# A minibinder against a mycobacterial STAS domain

The target was a STAS domain-containing protein from Mycobacteriales.

Target sequence: MSRAEFELQTGPEPTPVEVTVTGEVDASNVVDFDRSVRELPGERPMILHLSSVKYLDSAGFAALDRLFADNQIVIVLSPTSFMYRVAELMCMPIHHDVEAARRALRNGAG

Starting binder: GVREHYERAQALFEKAKDPGADVEEVKREVEIALAAAHRALKANMGDKAIKDALNAIIDSLLRMLLYLSNN

A model of the two together, with the target as the first chain:
């Protein structure tokens, strides 16, 4: 019986920290996913790039909702990715590119 | 309601496995069902049995969308 696997890859920019998520997040690994994101060093919220995620189930979306509500992340998704339309239907707040996310964080922080 | 949307999406999805199916119509119906299930989930956050049933429906619909996007 295999578990879903994900990887977090932190980019070079320190403020905001950008994190690329790859793989899958579902009920089998969602507790690990949530903890791993919260344990990353750096200022919050971080920019999470989800365009390379292959699959999220309802547990994965619930974890993203909690991370967003707790001011841990904002999400970037390319409009050409499979996950973009799914995120819209699940009412996740998303930015279509990293510059939009950076502007939103700069304006919100003042 | 949600069950009706899910059953319609499920029936269309089974036909979409055939060559020549209107994949975009099937995607649309799956998306409608997914949105309905998500709204119902938000309306029922306090009832575990209902949440579990809705999450199972959502997970089934998400797998249909993944299949349709890869094929």
């Amino acid at each position: 019986m295999s578990r879903a696997e994900f990887e977090l890859q932190t980019g070079p920019e320190p403020t905001p920290v950008e994190v690329t998520v790859t793989g899958e997040v579902d009920a089998s690994n969602v507790v690990d996913f949530d903890r791993s994101v919260r344990e990353l060093p750096g200022e919050r919220p971080m920019i999470l790039h989800l365009s390379s995620v292959k699959y999220l189930d309802s547990a994965g979306f619930a974890a993203l909702d909690r991370l967003f509500a707790d001011n841990q992340i904002v999400i970037v998704l390319s409009p050409t990715s499979f996950m973009y339309r799914v995120a819209e239907l699940m009412c996740m707040p998303i930015h279509h590119d990293v510059e939009a996310a950076r502007r939103a964080l700069r304006n919100g922080a003042g | 309601g949600v069950r009706e949307h899910y059953e319609r999406a499920q029936a269309l999805f089974e036909k979409a496995k055939d060559p020549g199916a209107d994949v975009e119509e099937v995607k649309r119906e799956v998306e409608i069902a997914l949105a309905a299930a998500h709204r119902a989930l938000k309306a029922n956050m306090g009832d575990k049995a209902i949440k579990d049933a809705l999450n199972a429906i959502i997970d089934s619909l998400l797998r249909m969308l993944l299949y349709l996007s890869n094929n």

All structures and changes in binding described here were computed, and none was measured.

## Contacts with target R85, L89 and S58

The first variant put E31N into the starting design, which served as the reference. In binder helix 2, E31 had formed a salt bridge with target R85 and rested against both R85 and L89. Predicted binding was far weaker, and the binder no longer had a reliable placement on the target. Asparagine is shorter than glutamate and uncharged, so the likely cause was loss of the pairing with the arginine.

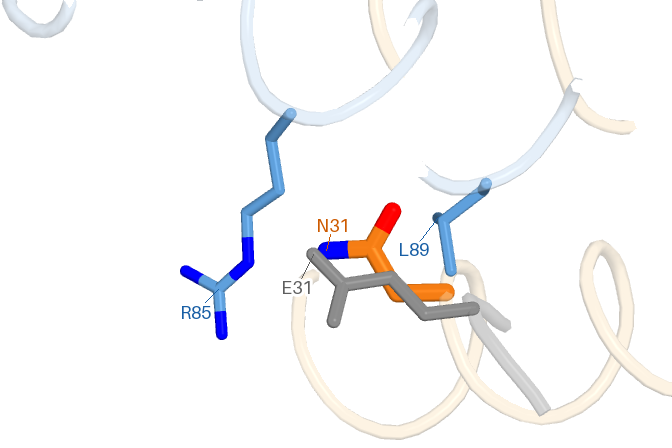
E31N beside target R85 and L89, with the old side chain in gray, the new one in orange and target residues in blue. Each close-up shows one of several predicted models, with close polar atoms joined by dashes; only those that persist from model to model count as bonds in the text.

L34K/D59P changed two helices. Binder L34 had lain against target L89 and M90, while binder D59 had hydrogen-bonded to the side chain and backbone of target S58, close to the like-charged target D57. The variant came out far behind in the prediction, with no dependable complex. Either mutation could have been responsible: lysine brings charge to a nonpolar patch, and proline gives up the carboxylate and tends to disrupt a helix.

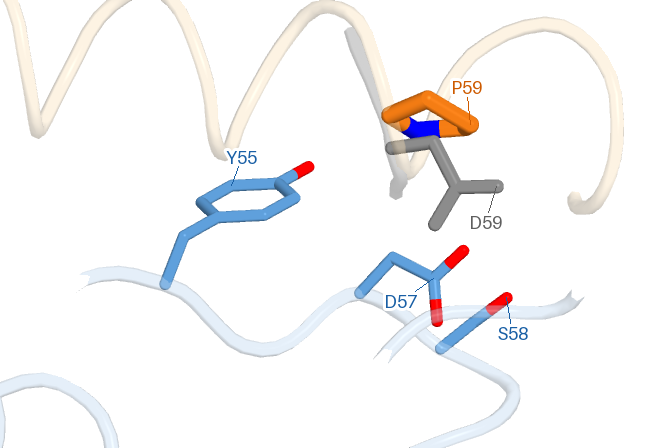
D59P overlaid on the reference pose, with target Y55, D57 and S58.

In E31Q/N55S, glutamine replaced the salt-bridge partner of target R85, and serine replaced an asparagine that had touched target S58. The pair was predicted to be very damaging, and its contacts could not be trusted. Glutamine keeps the length of glutamate, which hinted that the charge mattered, although N55S may have contributed.

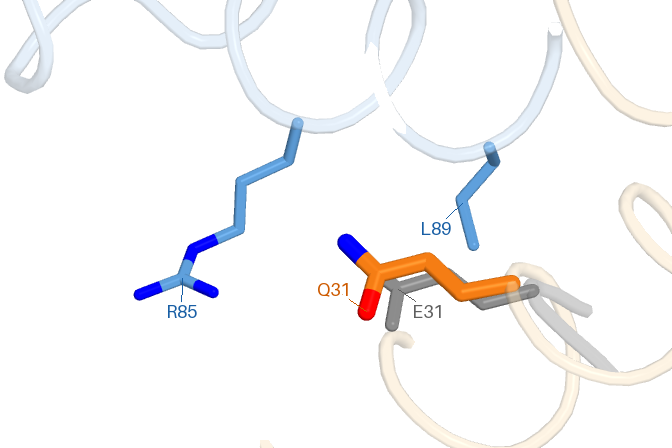
E31Q with target R85 and L89.

## The surface around target Y55, F61 and F82

E31D/L62K shortened the acid facing target R85 and put lysine in place of a helix 3 leucine that had nestled against target Y55, D57 and F61. This binder was predicted to bind much more weakly and found no convincing position. Aspartate may have fallen short of the arginine, and burying lysine among aromatic rings was probably costly.

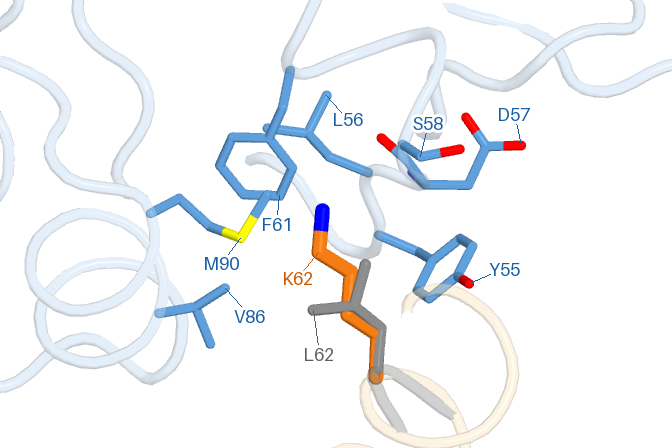
L62K superimposed on the reference pose, among target residues including Y55, D57 and F61.

D59Y/L62R replaced both the aspartate bonded to target S58 and the leucine beside target F61. Predicted binding fell steeply, leaving the arrangement of the two chains uncertain. Arginine might in principle pair with target D57, but any such benefit apparently did not make up for losing the carboxylate and the leucine together.

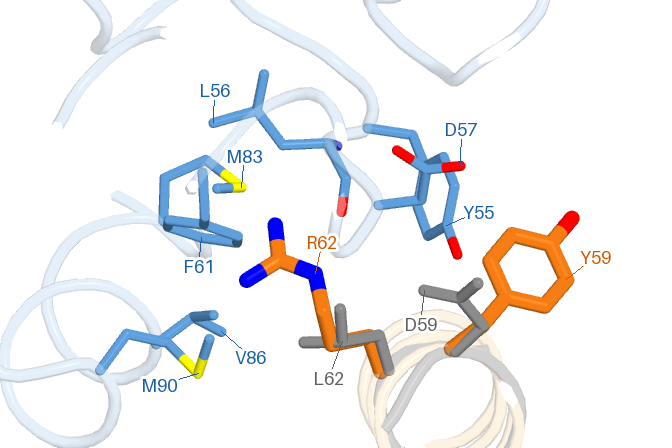
D59Y/L62R placed on the reference pose, with target residues including Y55, D57, F61 and M90.

Next came L34M/R63Y, at the leucine touching target L89 and M90 and the arginine lying against target Y55. It finished far behind the reference in the prediction. No reliable pose emerged to explain why. Methionine keeps the nonpolar character of leucine, so the cause may have been its different shape, the loss of the arginine, or both.

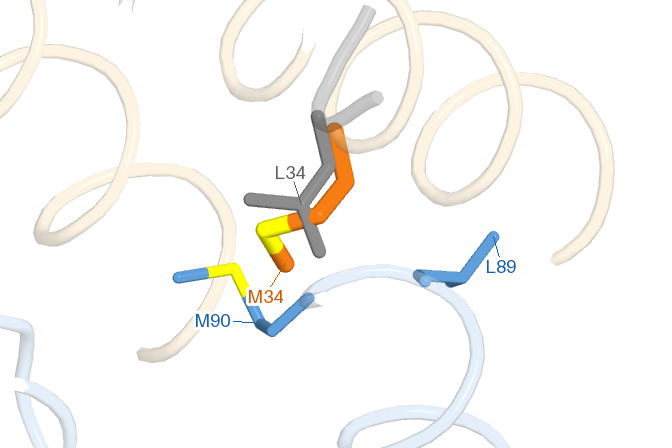
L34M next to target L89 and M90.

A49R/L66Q combined two helix 3 mutations. Binder A49 had made no lasting contact, whereas binder L66 had touched target Y55 and F82. Predicted binding was weaker. The new glutamine still reached Y55 but lost F82, and the arginine found no steady partner. Poorer coverage of the phenylalanine by a polar side chain was a plausible reason, though A49R could not be excluded.

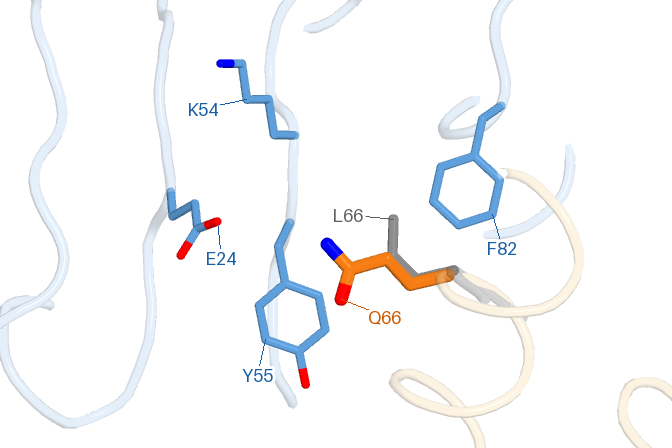
L66Q with target E24, K54, Y55 and F82.

L62R/S69I altered the leucine set against target Y55, D57 and F61, along with a serine that had touched target F82. The prediction was for much weaker binding, without a well-defined complex. Each variant with a positive charge at binder position 62 had now fared badly, suggesting a preference for a nonpolar residue there, although each had carried a second mutation.

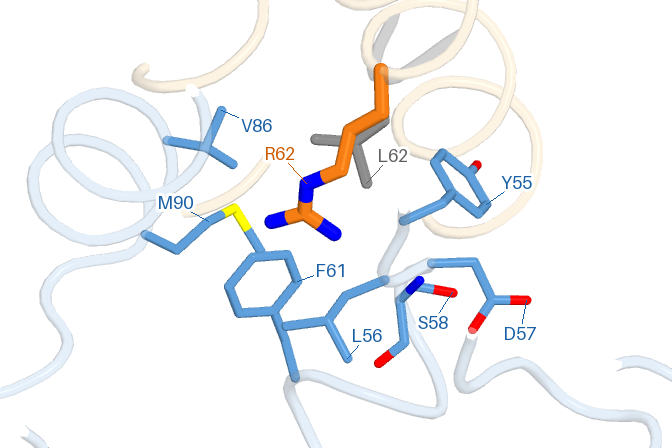
L62R overlaid on the reference pose, near target residues including Y55, D57, F61 and V86.

## The margins of the interface

A37T/Y67F changed one residue in binder helix 2 and one in helix 3, neither in steady contact with the target. The pair was predicted to be advantageous and became the new reference. Neither new side chain engaged the target consistently, so the contacts did not explain the gain. An effect on the packing of the binder's own helices was possible.

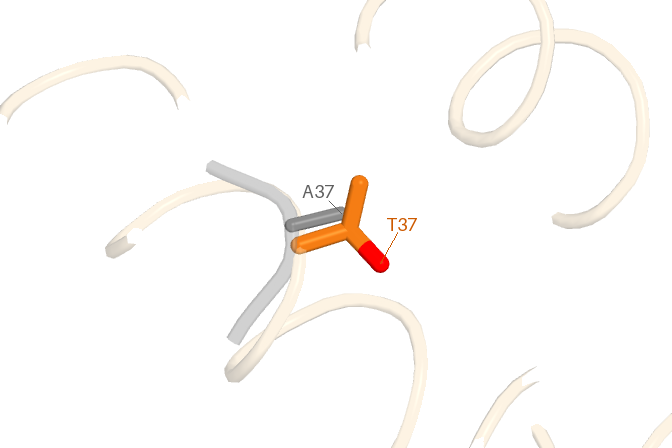
A37T, with no target residue near enough to be drawn.

On that background, L66F/S69M enlarged the leucine touching target Y55 and F82 and the serine touching F82. Predicted binding was about the same, and the mutations were not kept. Binder F66 reached target K54 and M83 as well as Y55 and F82, and binder M69 stayed on F82. However, binder L62 lost its contact with target Y55, which may have offset the added packing.

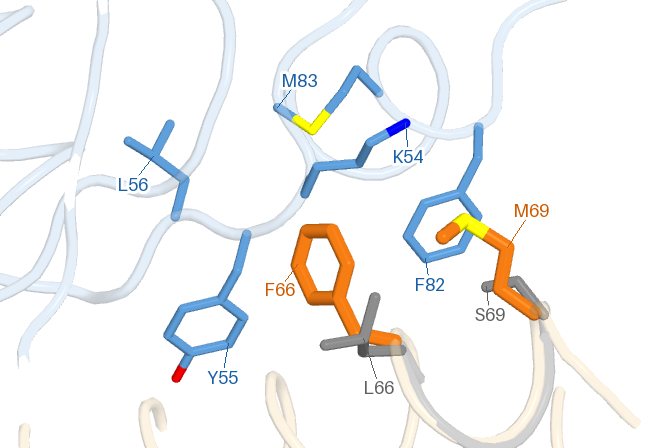
L66F/S69M with target K54, Y55, L56, F82 and M83.

E25A/N55Y removed a glutamate with no steady target partner and put tyrosine in place of the asparagine beside target S58. The variant was predicted to bind far more weakly. The new tyrosine still touched S58 and the alanine made no lasting contact, but binder L62 came away from target Y55. The rigid ring may have nudged helix 3. Since L66F/S69M had lost the same contact at no net cost, that loss was at best a partial explanation.

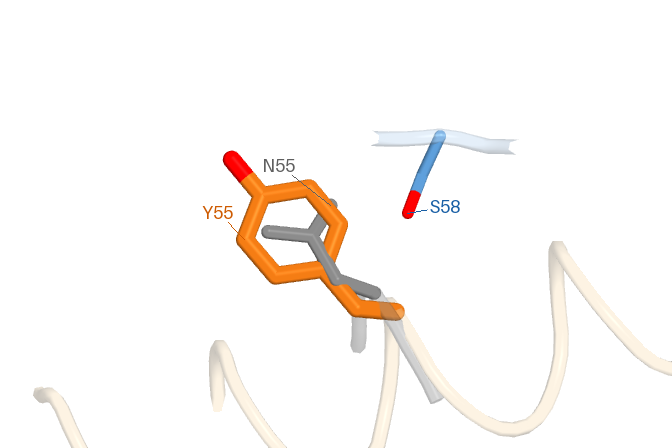
N55Y beside target S58.

## The polar contacts at target S58 and R85

D59H/L62V exchanged the aspartate that had bonded to target S58 and leaned on target D57, and shortened the leucine against target Y55, D57 and F61. It came out far behind in the prediction, with no trustworthy docking. Histidine may have been unable to reproduce the hydrogen bonds, and valine may have left a gap at the aromatic surface.

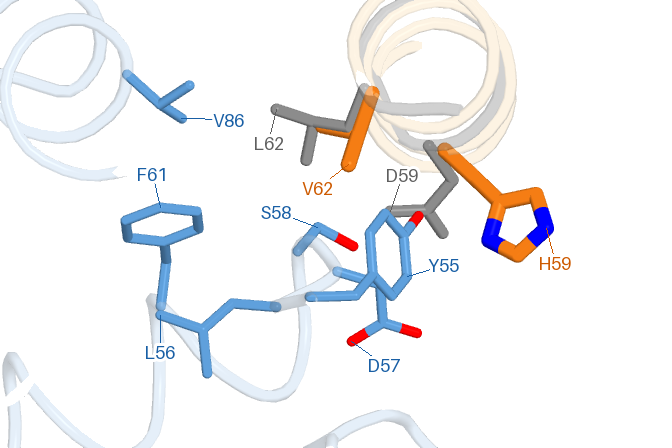
D59H/L62V superimposed on the reference pose, with target residues including Y55, D57, S58 and F61.

A35T/D59L involved an alanine that had only grazed target L89 and, again, the aspartate at target S58. Predicted binding was much weaker, and the interface could not be modelled with confidence. Leucine is close to aspartate in shape but has no side-chain hydrogen bonding, which pointed to the importance of the polar group. Crowding by the threonine was also possible.

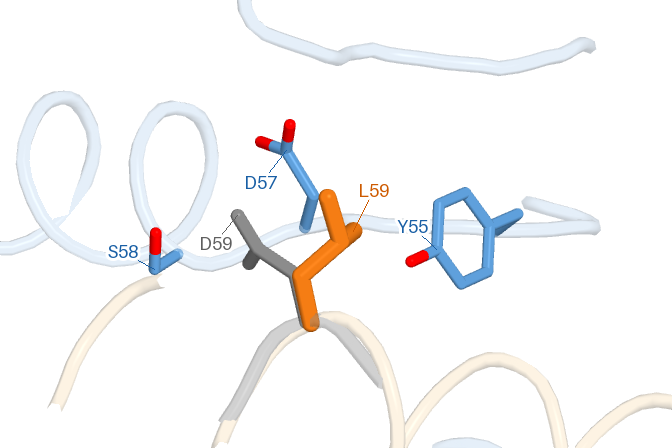
D59L placed on the reference pose, with target Y55, D57 and S58.

E31D/D59Q kept both sites polar, shortening the partner of target R85 and lengthening and neutralizing the partner of target S58. The combination was predicted to be severely damaging and gave no settled pose. Polarity alone seemed insufficient, with reach or charge probably mattering at one or both positions.

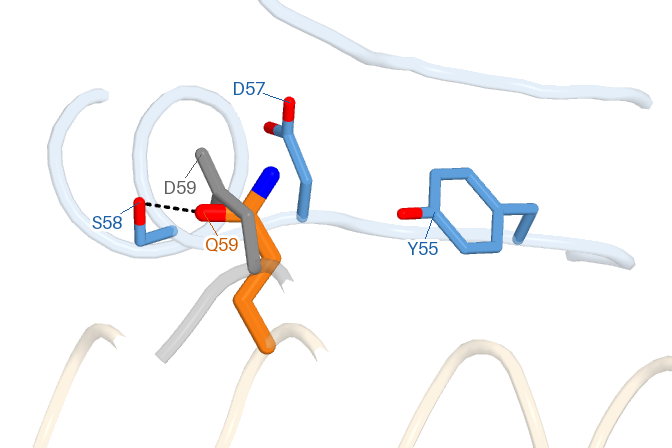
D59Q with target Y55, D57 and S58.

With E31T/R63S, small hydroxyl side chains replaced the glutamate at target R85 and L89 and the arginine on target Y55. The binder was predicted to bind far more weakly, and its position was left in doubt. Given the result for E31N alone, losing the salt bridge could have been enough, so the role of binder R63 remained unclear.

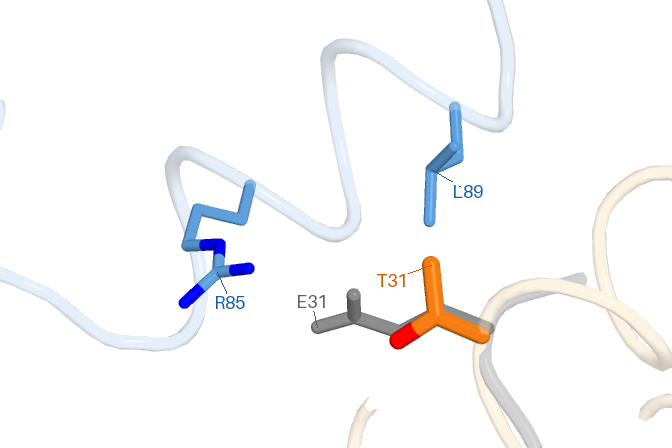
E31T near target R85 and L89.

N55R/S69D introduced charges at the asparagine touching target S58 and the serine touching target F82. The pair was predicted to be tolerated, with essentially no change, and the reference was retained. Each new residue kept its predecessor's contact. Lying at opposite ends of the contact strip on helix 3, they could probably turn their charges toward solvent, and flexible arginine may have fitted where tyrosine had been awkward.

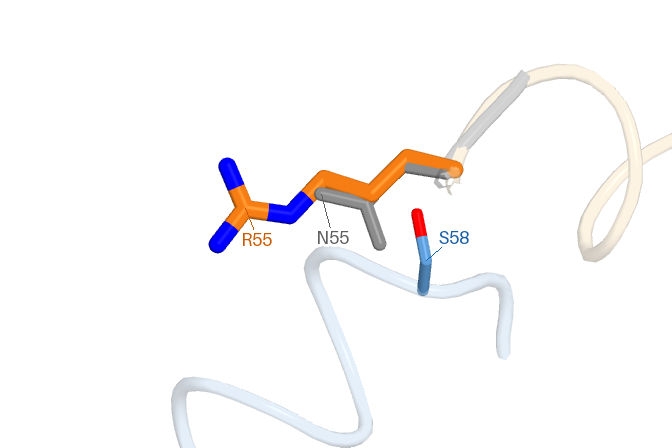
N55R next to target S58.

H38R/D59F changed the aspartate at target S58 together with a helix 2 histidine, which had hydrogen-bonded to the backbone of target M90 and pressed against M90 and C91. Predicted binding dropped sharply, and no credible complex was obtained. Hydrogen bonds from both helices may have been lost, but because every other variant at binder D59 had fared similarly, little could be concluded about H38R.

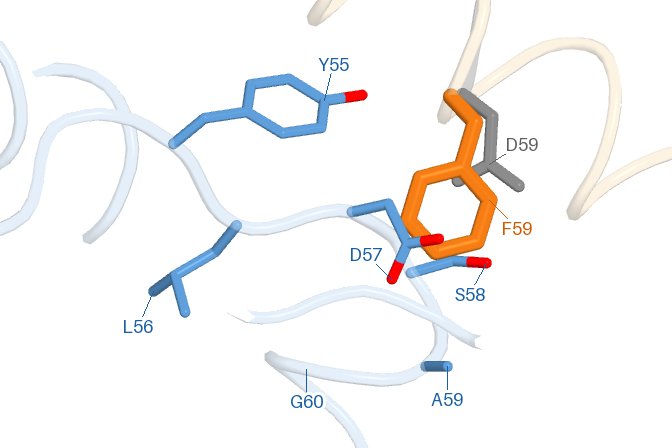
D59F overlaid on the reference pose, with the target stretch from Y55 to G60.

## Binder helix 2 and the preceding loop

K27T was a single mutation of a helix 2 lysine that had no steady contact with the target. It came out ahead in the prediction and joined A37T/Y67F in the reference. The threonine made no lasting contact either, so the interface offered no direct explanation. One possibility was that the lysine, a helical turn from binder E31, had competed with target R85 for that glutamate.

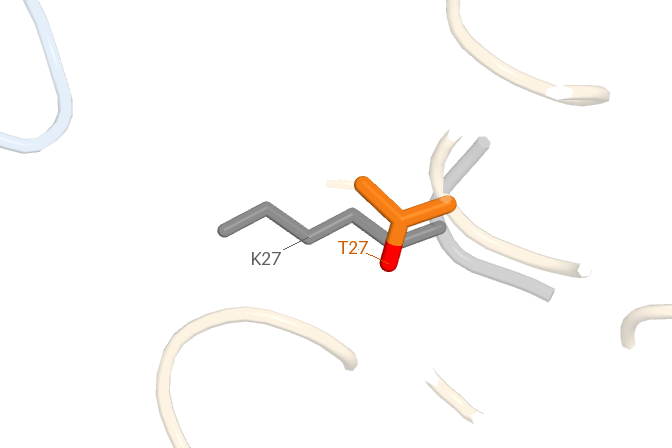
K27T, with no target residue within drawing range.

A21S/I32V altered a loop alanine and a helix 2 isoleucine, both without a regular target partner. This variant was predicted to bind more tightly, and both mutations were carried forward. Neither new residue settled against the target, leaving the gain unexplained by their contacts and attributable only to the pair.

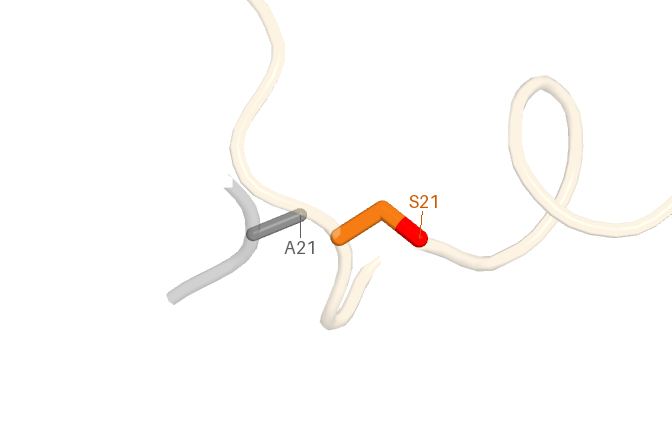
A21S, with no target residue close enough to show.

## The interface as a whole

The best design was A21S/K27T/I32V/A37T/Y67F. Its predicted binding was far stronger than that of the starting design, and its interface was modelled with confidence. All the original contact residues were retained, and binder D59 additionally made a backbone hydrogen bond to target Y55.

Final binder: GVREHYERAQALFEKAKDPGSDVEEVTREVEVALAATHRALKANMGDKAIKDALNAIIDSLLRMLLFLSNN

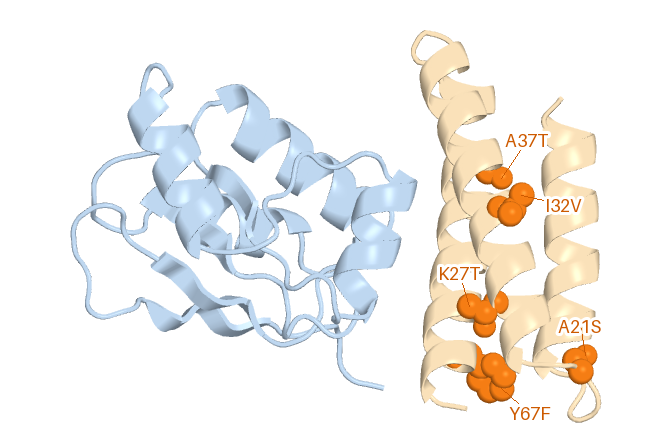
The final complex, with the target in pale blue, the binder in pale orange and side chains that differ from the start as orange spheres.

The predictions favored two helices presenting a nonpolar face flanked by precisely placed acids. The clearest case was glutamate at binder position 31, paired with target R85, where even a lone change to asparagine was very damaging. Aspartate at position 59, hydrogen-bonded to target S58, also appeared important despite the nearby target D57. Every variant that replaced it fell far behind, although always with a second mutation.

In the nonpolar face, binder L34 and I58 covered target M90, with L34 also on L89. Binder L62 met target Y55 and F61, and binder L65 and L66 covered target F82. The paired mutations suggested keeping leucine at 34 and 62, and leucine or phenylalanine at 66, while binder I58 and L65 were never varied. Histidine at 38, bonded to the target M90 backbone, and arginine at 63, against target Y55, were the safer choices, though neither was changed alone. Binder positions 55 and 69 accepted some substitutions without benefit.

The predictions argued against neutralizing or resizing the two acids, putting positive charge at 34 or 62 and, less certainly, using glutamine at 66 or tyrosine at 55. They favored preserving the contact face and adjusting residues outside it, which was where every predicted gain arose.